# Reshaping a minibinder against a Mytilus esterase domain

The surface this binder covers is mostly helical, with a strip of hydrophobic side chains bordered by glutamines, arginines and a cluster of acids. It belongs to an SGNH hydrolase-type esterase domain-containing protein from Mytilus. All structures and binding effects here are computed, and none is measured experimentally.

Target sequence: MQIVVVGSSHVRRLGTFIYNRQALHNFNLMNCEVKCFGIGGGKVSNSDHVQTILSFIEKNRPEHVIVHIGGNDLDILGASEDTTEELGLRLILLSQTLTTRFEIKSVTICQLLPRQSTRVIALNVYNDLVIKTNRFLKSQIKDQPHCRYWKITGLKNSDRNNYVDGVHFNYDVGMPKYFRNIRGSIIQAMK

Starting minibinder, 65 residues: SISDLIVEVIYLFLVGGDDPEDFEKIDKKNKKLIREADNSELSSEEKFLINVMDAMQRLLERRRR

Here is the predicted structure of the unmutated complex.
């Protein structure tokens, strides 16, 4: 059974975290093979990034896909509620392409995470857009039979001990929590 | 079939570039889909996908201004 986890820097760094830690090899899971593929700075609104992710998925032919991408799509000049709707629709279209065209059995869309710092827009605006995007995703996915919304717990932006730079998890506290969240989503997909 | 057309249009939205030629191709295919959908009995999943693509098309049209 082949599973892939795709996304942006969180997923890329998760892959590195596991690679360097033998005890965590293959998410410490049996009866499956799990691969991580993340694009640093990855955006769902970037067609080259999407095509790269789809090429990786096509090459590996997974039965299940876990998706965690979209945080970078919200930290852009002029971001608004239209931005959150567009991001949500793109994630839905991605999930439907995977299930219909690529014959993937299930797709999990992971909850987007709040941040402690942003590069482009005000932090409070960014985190409000995250809430709105997650609400939209949850509402649109709940009745789709091959798609699942996955809540990520324990990584509140108020808990400064989780982060290196206000966005990325440190390897001592935050990344172990992220690992367990993604591991849980893999276990759920296999059921 | 209507299901095949839905899958094609979804893919075009997902991997299409931002240039005017891609937008025009997507627009033509989506309009064809809407016309064929009016003459078809659609599953709830098909109705959902057509609504998603219609919403996406409207957003992209607003953004180009």
């Amino acid at each position: 059974m082949q599973i892939v986890v795709v996304g942006s820097s969180h997923v890329r760094r998760l892959g590195t975290f596991i690679y360097n830690r033998q005890a965590l090899h293959n998410f410490n899971l049996m009866n499956c093979e799990v691969k991580c593929f993340g694009i640093g700075g990855g955006k769902v609104s970037n067609s080259d990034h999407v095509q790269t992710i789809l090429s990786f998925i096509e090459k590996n032919r997974p039965e299940h896909v876990i998706v965690h991408i979209g945080g970078n799509d919200l930290d852009i000049l002029g971001a608004s509620e239209d931005t959150t709707e567009e991001l949500g629709l793109r994630l839905i279209l991605l999930s439907q392409t995977l299930t219909t065209r690529f014959e993937i059995k299930s797709v999990t869309i992971c909850q987007l995470l709040p941040r402690q710092s942003t590069r482009v827009i005000a932090l409070n605006v960014y985190n409000d857009l995250v809430i709105k995007t997650n609400r939209f995703l949850k509402s649109q996915i709940k009745d789709q039979p091959h798609c699942r919304y996955w809540k990520i717990t324990g990584l509140k932006n108020s808990d400064r001990n989780n982060y290196v730079d206000g966005v990325h998890f440190n390897y001592d506290v935050g990344m172990p929590k992220y690992f367990r969240n993604i591991r849980g989503s893999i276990i759920q997909a296999m059921k | 079939s209507i299901s095949d057309l839905i899958v094609e249009v979804i893919y075009l939205f997902l991997v299409g570039g931002d240039d005017p030629e891609d937008f025009e191709k997507i627009d033509k295919k989506n309009k064809k889909l809407i016309r064929e959908a009016d003459n078809s009995e659609l599953s709830s999943e098909e109705k959902f996908l057509i609504n998603v693509m219609d919403a996406m098309q409207r957003l992209l049209e607003r953004r180009r201004r």

At the start, the binder's first helix lies against target Q51, L93, L94, T97 and R101. Its third helix runs from target Q144 past I92 and L89 to the acids D82, E85 and E86. Mutations always refer to the binder, and each trial is compared with the baseline, the best design so far.

## Trial 1: Y11M/F48H

How does Y11M/F48H affect recognition of the target?

Prediction: Recognition suffers, and the starting design remains the baseline.

In the first helix, Y11 rests against target R101, whereas methionine contacts L54. In the third, histidine adds a hydrogen bond to target Q144 but gives up the contact F48 makes with I92. Binder I10 and L14 also lose touch with target T97. The new hydrogen bond probably cannot repay the lost packing.

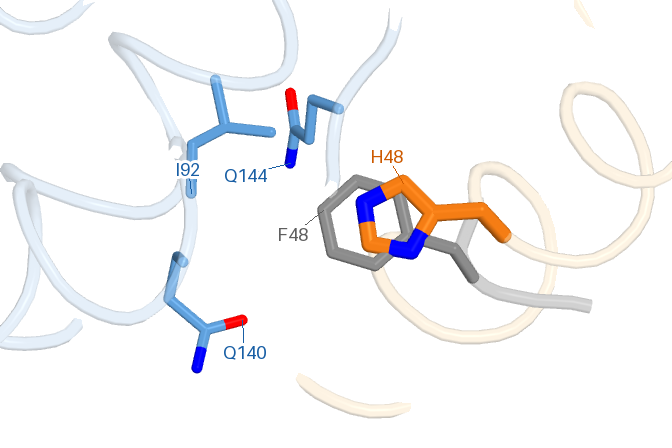
F48H with target I92, Q140 and Q144, showing the old side chain in gray, the new one in orange and target residues in blue. Each close-up shows one of several predicted models, with close polar atoms joined by dashes; only those that persist from model to model count as bonds in the text.

## Trial 2: V15T/E45Y/L49I/A55K

Would ordering V15T/E45Y/L49I/A55K give me a better binder?

Prediction: Yes, a better binder. All four mutations enter the baseline.

E45 only grazes target P145, while tyrosine lies against Q96 and hydrogen-bonds to it. T15 preserves valine's packing and backbone hydrogen bond with target Q51, and I49 keeps leucine's contact with Q96. K55 trades alanine's packing against target L89 for light contact with E85 and L89. The tyrosine offers the most visible explanation, though its contribution is not isolated.

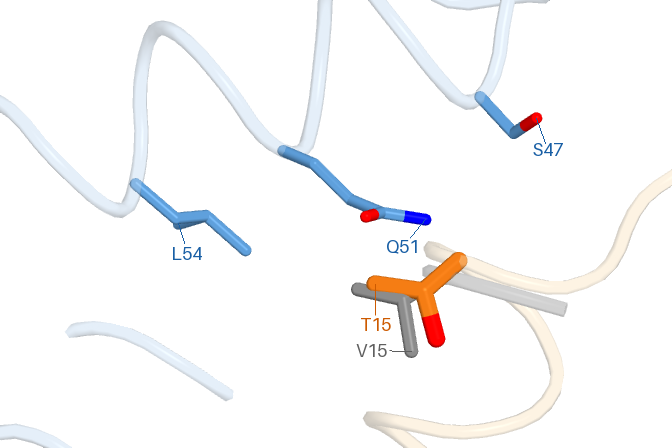
V15T with target S47, Q51 and L54.

## Trial 3: T15V/Y45I/K55G/M56W

Would T15V/Y45I/K55G/M56W bind more weakly than the baseline, or more strongly?

Prediction: Much more weakly, most likely.

No reliable bound structure emerges, so the new contacts are unknown. In the baseline, M56 fits among target E86, L89, R90 and L93, where rigid tryptophan may be too bulky. Isoleucine cannot reproduce Y45's hydrogen bond to target Q96, glycine at 55 could destabilize the third helix, and V15 simply restores the starting residue.

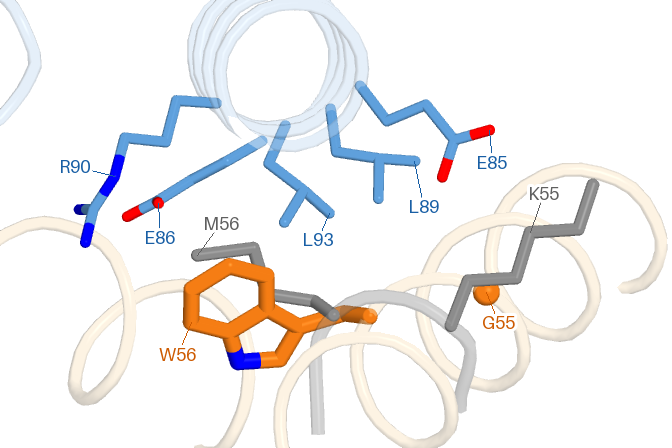
M56W and K55G with target E85, E86, L89, R90 and L93.

## Trial 4: M56E/L59D

Should I prioritize M56E/L59D when choosing which binders to make?

Prediction: No, deprioritize it; binding falls sharply.

The model again cannot place the binder with confidence. In the baseline, M56 contacts target E86, L89, R90 and L93, and L59 lies against D82, E85 and E86. Two new carboxylates would remove hydrophobic packing and bring negative charge to an acidic patch, so repulsion is a plausible cause.

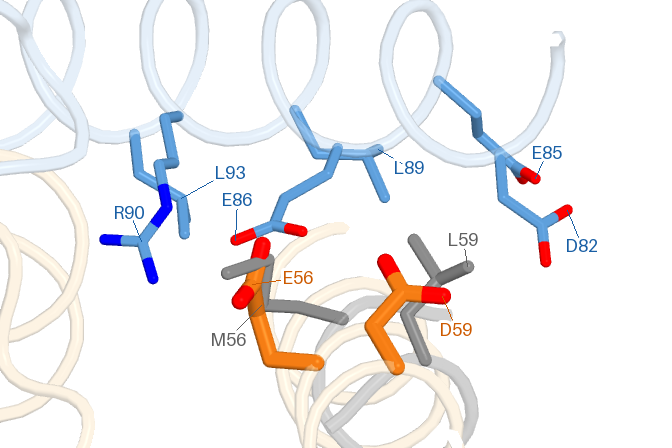
M56E and L59D, overlaid on the baseline pose, with target D82, E85, E86, L89, R90 and L93.

## Trial 5: F48V/R62Q

What does F48V/R62Q do to recognition?

Prediction: Recognition suffers badly.

F48 spans target I92 and Q144, but the shorter valine scarcely reaches Q144. Farther along the third helix, neutral glutamine replaces R62's salt bridge to target D82 with a glancing contact. Binder Y45 picks up target P145, apparently too little to offset weaker contacts at two separate sites.

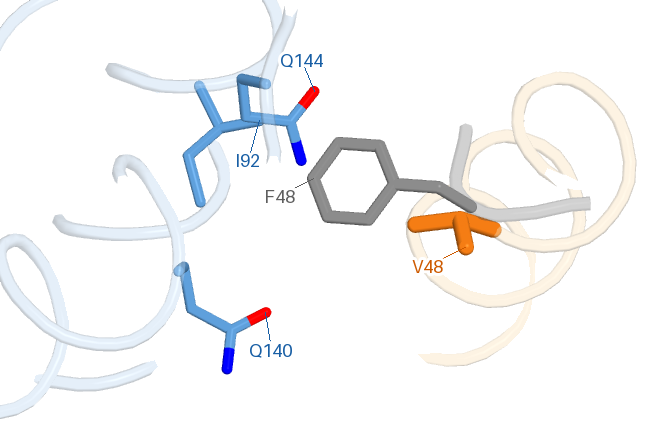
F48V with target I92, Q140 and Q144.

## Trial 6: L14R/G16F/Y45R/M56L

Is L14R/G16F/Y45R/M56L worth ordering over the baseline?

Prediction: No, it is a far worse binder.

L14 sits against target L93, L94 and T97, whereas arginine contacts L54 instead. Loop residue G16 brushes target S47, and phenylalanine there finds no stable partner. R45 hydrogen-bonds to target Q96 and T99 without tyrosine's packing. L56 loses target L93, although binder M53 now reaches it, and binder T15 lets go of Q51. Putting a charge at a hydrophobic contact is one likely cost.

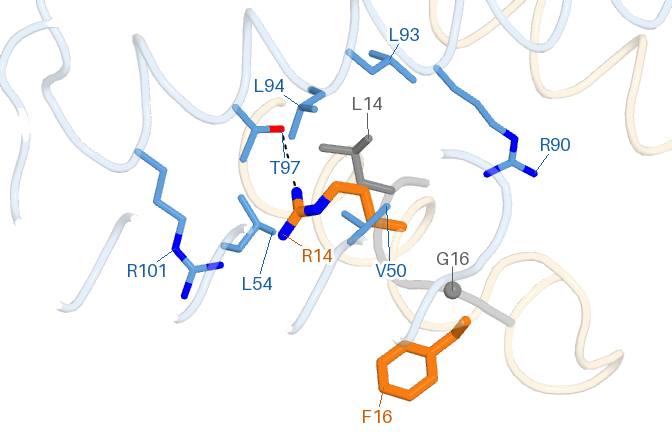
L14R and G16F with target V50, L54, R90, L93, L94, T97 and R101.

## Trial 7: V7Y/Y11W

Would V7Y/Y11W weaken binding or strengthen it?

Prediction: Weaken it, most likely.

Y7 keeps valine's contact with target R101. Y11 touches target L54 and R101, while tryptophan touches L54, T97 and F102. Binder I49 gains target L93, but binder M56 loses it, and binder I10 loses target T97. The two larger side chains may disturb how their neighbours sit.

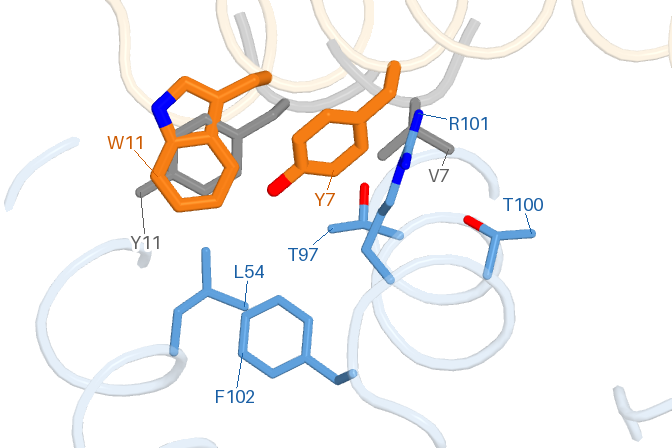
Y11W and V7Y with target L54, T97, T100, R101 and F102.

## Trial 8: Y45Q/F48H

Does Y45Q/F48H deserve priority?

Prediction: No; binding drops steeply.

Glutamine retains the hydrogen bond to target Q96, but its packing moves from Q96 to P145. H48 keeps target Q144 and, as in trial 1, loses I92. Binder M56 also slips off target L93. Since the hydrogen bond survives, the broad nonpolar faces of the original rings probably matter.

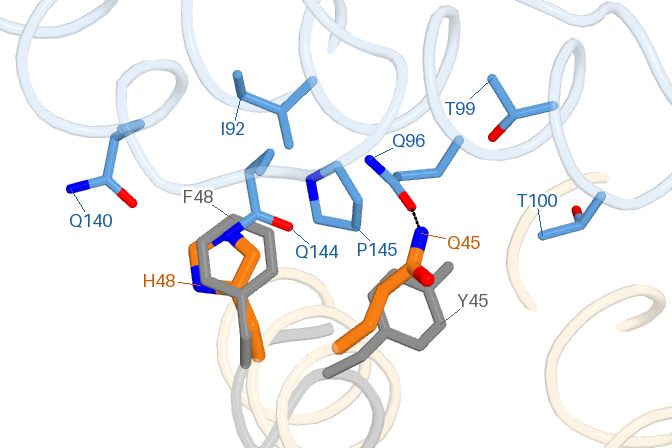
Y45Q and F48H with target I92, Q96, T99, T100, Q140, Q144 and P145.

## Trial 9: K55L/L60M

How well is the target recognized after K55L/L60M?

Prediction: Recognition declines.

K55 lightly touches target E85 and L89, and leucine keeps only the marginal L89 contact. Position 60 skims target E86 and R90 with either side chain. Losing a positive charge near the target's acids may hurt, but these faint contacts do not settle the cause.

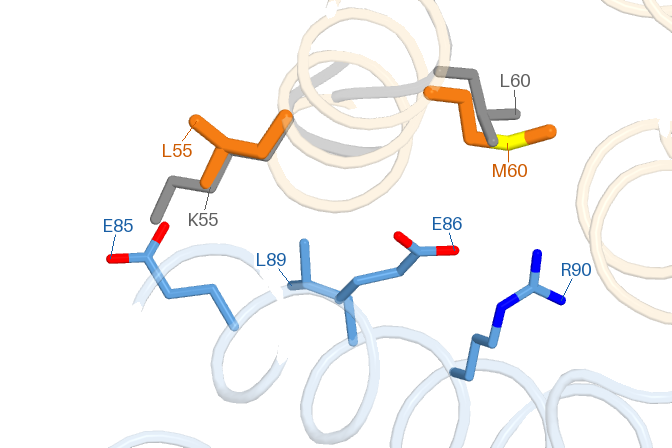
K55L and L60M with target E85, E86, L89 and R90.

## Trial 10: I10S/M53Q

Would I get a better binder by ordering I10S/M53Q?

Prediction: Yes, a better one. Both mutations join the baseline.

I10 contacts target L93 and T97. Serine keeps L93 and hydrogen-bonds to Q96, while binder Y45 loses its own hydrogen bond to that glutamine. Position 53 only grazes target L93, before and after. Along the first helix, V7 gains target T100, F13 forms a backbone hydrogen bond to target R90, and L14 also meets R90. The small serine may let this helix settle closer, although Q53 could contribute too.

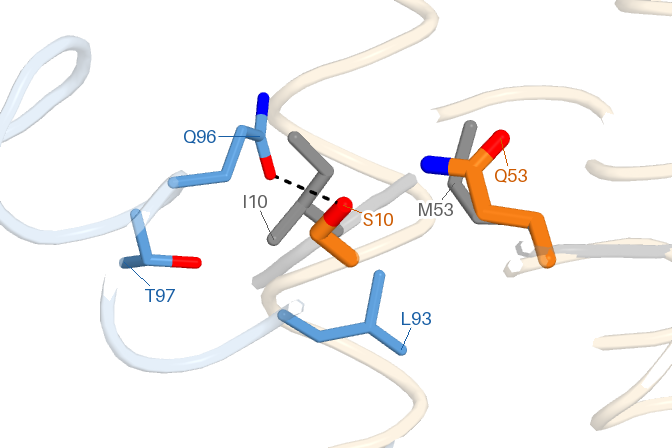
I10S and M53Q with target L93, Q96 and T97.

## Trial 11: T15N/R63N

Is T15N/R63N a weaker or a stronger binder than the new baseline?

Prediction: Weaker, most likely.

N15 still packs against target Q51 and hydrogen-bonds to it, though no longer through the backbone bond seen with threonine. Binder Y11 gains a hydrogen bond to Q51, while binder L14 loses target R90. N63 only brushes target D82, giving up arginine's salt bridge to E86. That bridge may be worth more than the relief of removing a like charge near target R90.

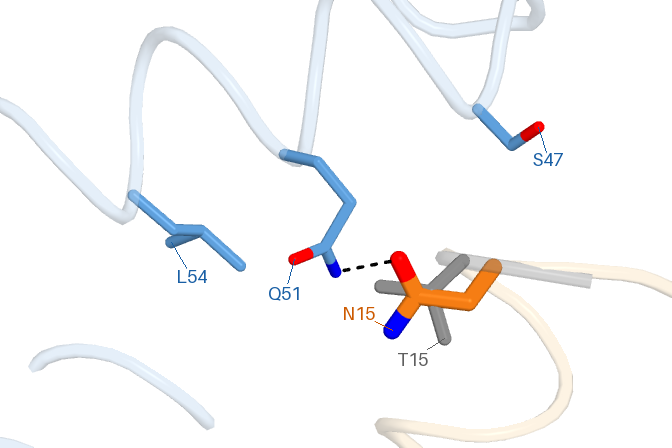
T15N with target S47, Q51 and L54.

## Trial 12: V52S/R62K

Should V52S/R62K move up my list?

Prediction: No particular reason; binding is about the same, and the baseline stands.

V52 nestles among target L89, I92 and L93, which serine hardly reaches. K62 preserves the salt bridge to target D82. Binder Q53 gains packing against target L93, while binder K55 loses L89. The contacts do not clearly explain why shrinking so central a residue costs so little.

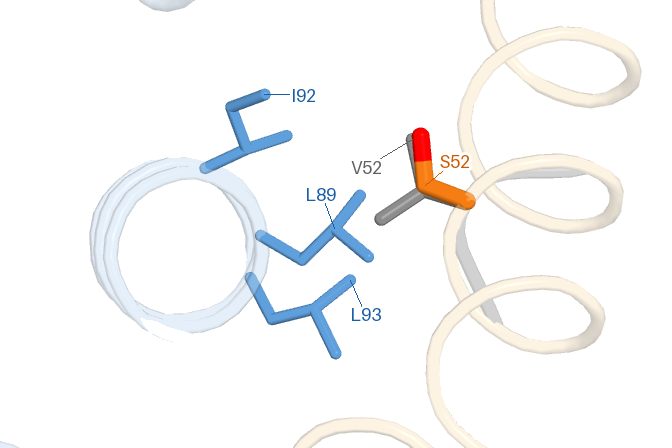
V52S with target L89, I92 and L93.

## Trial 13: G16N/R62K

What effect does G16N/R62K have on recognition?

Prediction: Recognition looks essentially the same, so neither mutation is kept.

Loop position 16 remains at the fringe of target S47 as glycine or asparagine. Lysine again takes over arginine's salt bridge to target D82, suggesting that either positive side chain serves at 62.

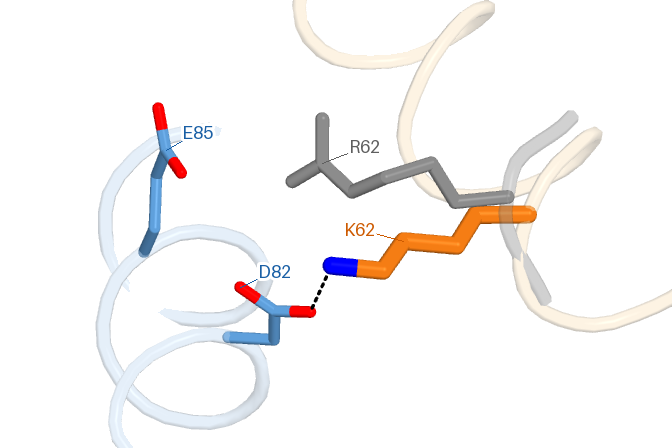
R62K with target D82 and E85.

## Trial 14: V7T/F13W/L14M/Y45R

Would ordering V7T/F13W/L14M/Y45R improve on what I have?

Prediction: No, it gives a much worse binder.

T7 adds a hydrogen bond to target T100. M14 keeps target L93, L94 and T97, reaches V50, and swaps packing against R90 for a backbone hydrogen bond. R45 exchanges tyrosine's packing for hydrogen bonds to target Q96, T99 and H146, and rests on H146. However, W13 loses phenylalanine's hold on target R90 and L93, binder S10 loses L93 and Q96, and binder T15 loses its backbone bond to Q51. The new bonds seem to come at the expense of the first helix's fit.

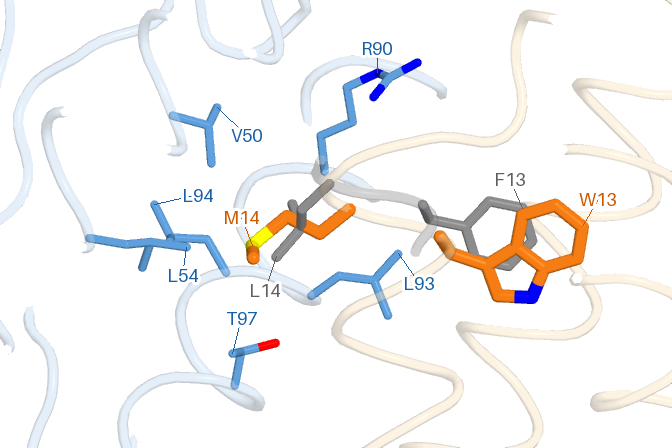
L14M and F13W with target V50, L54, R90, L93, L94 and T97.

## Trial 15: Y11F/L14M/Y45L/F48L

Would Y11F/L14M/Y45L/F48L bind more tightly or more loosely?

Prediction: Far more loosely, most likely.

The binder shifts on the target. F11 leaves target R101 for S47, V50 and Q51, and M14 trades T97 for V50. L45 moves from target Q96, Q144 and P145 to T100, while L48 abandons I92, Q140 and Q144 for P145. Binder T15 and G16 gain contacts, but S10 loses its partners. The replaced aromatics may help hold the baseline's position.

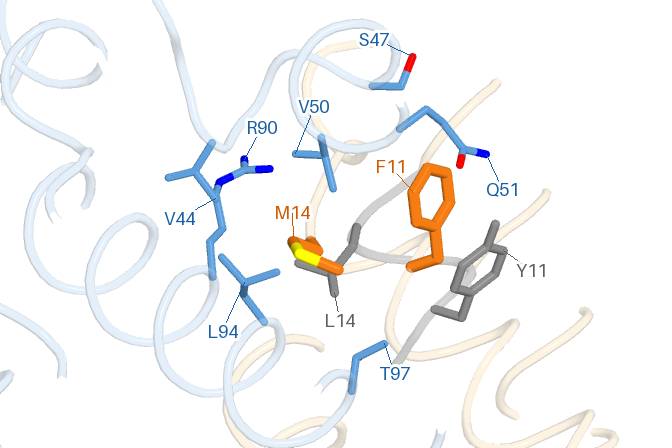
L14M and Y11F with target V44, S47, V50, Q51, R90, L94 and T97.

## Trial 16: I6L/Y11F/Y45W/L59M

Should I put I6L/Y11F/Y45W/L59M ahead of the baseline?

Prediction: No, deprioritize it; binding falls a long way.

Position 6 stays marginal beside target Q96, F11 keeps L54 and R101, and M59 keeps D82, E85 and E86. W45 retains target Q96 and Q144 but loses P145. Binder V7 gains target Q96 and T97, while binder L14 loses T97. These modest differences do not explain so large a drop.

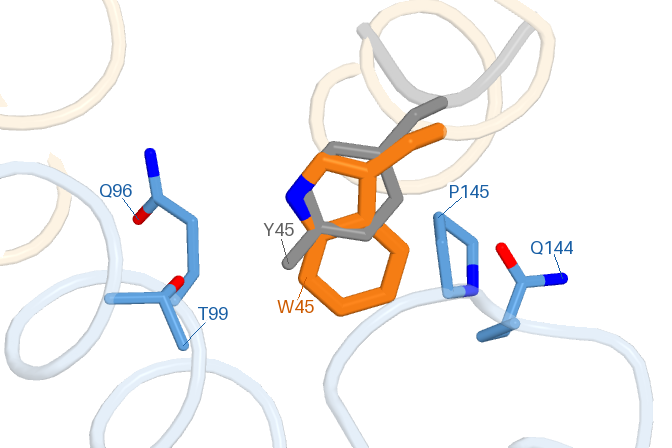
Y45W with target Q96, T99, Q144 and P145.

## The resulting design

The best design comes from trial 10 and carries I10S/V15T/E45Y/L49I/M53Q/A55K. It is predicted to bind far better than the start, with a confidently modelled interface.

Final sequence: SISDLIVEVSYLFLTGGDDPEDFEKIDKKNKKLIREADNSELSSYEKFIINVQDKMQRLLERRRR

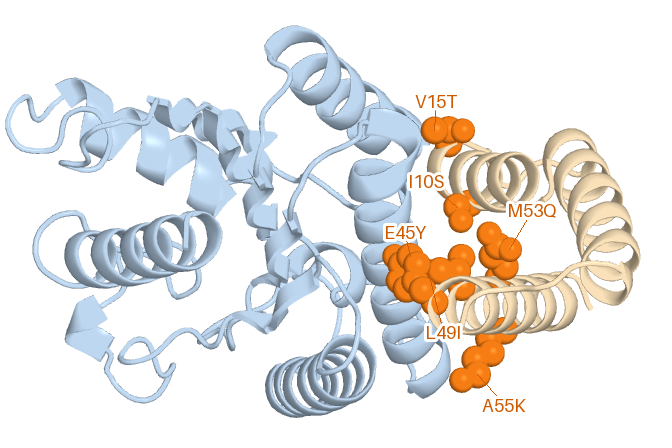
The final complex, with the target in pale blue, the binder in pale orange and side chains that differ from the start as orange spheres.

## What this target wants

Every trial changes several residues, so preferences at single positions are inferences. On the binder's first helix, the predictions favor small, polar S10 beside target Q96, Y11 against L54 and R101, and hydrophobic F13 and L14 over L93. The backbones of binder F13 and T15 hydrogen-bond to target R90 and Q51, respectively.

On the third helix, they favor aromatic Y45 and F48 across target I92, Q96 and Q144, flexible, nonpolar M56 against L89, and L59 beside the acids. Positive side chains at binder 62 and 63 pair with target D82 and E86, with lysine apparently as suitable as arginine at 62. Serine at binder 52 and asparagine at 16 appear tolerated.

The predictions argue against placing acids at binder 56 and 59, removing the salt bridges, or trading fitted hydrophobic contacts for extra hydrogen bonds. Every variant that replaces binder Y11, L14, Y45, F48 or M56 is predicted to bind less well, even when the substitution looks conservative.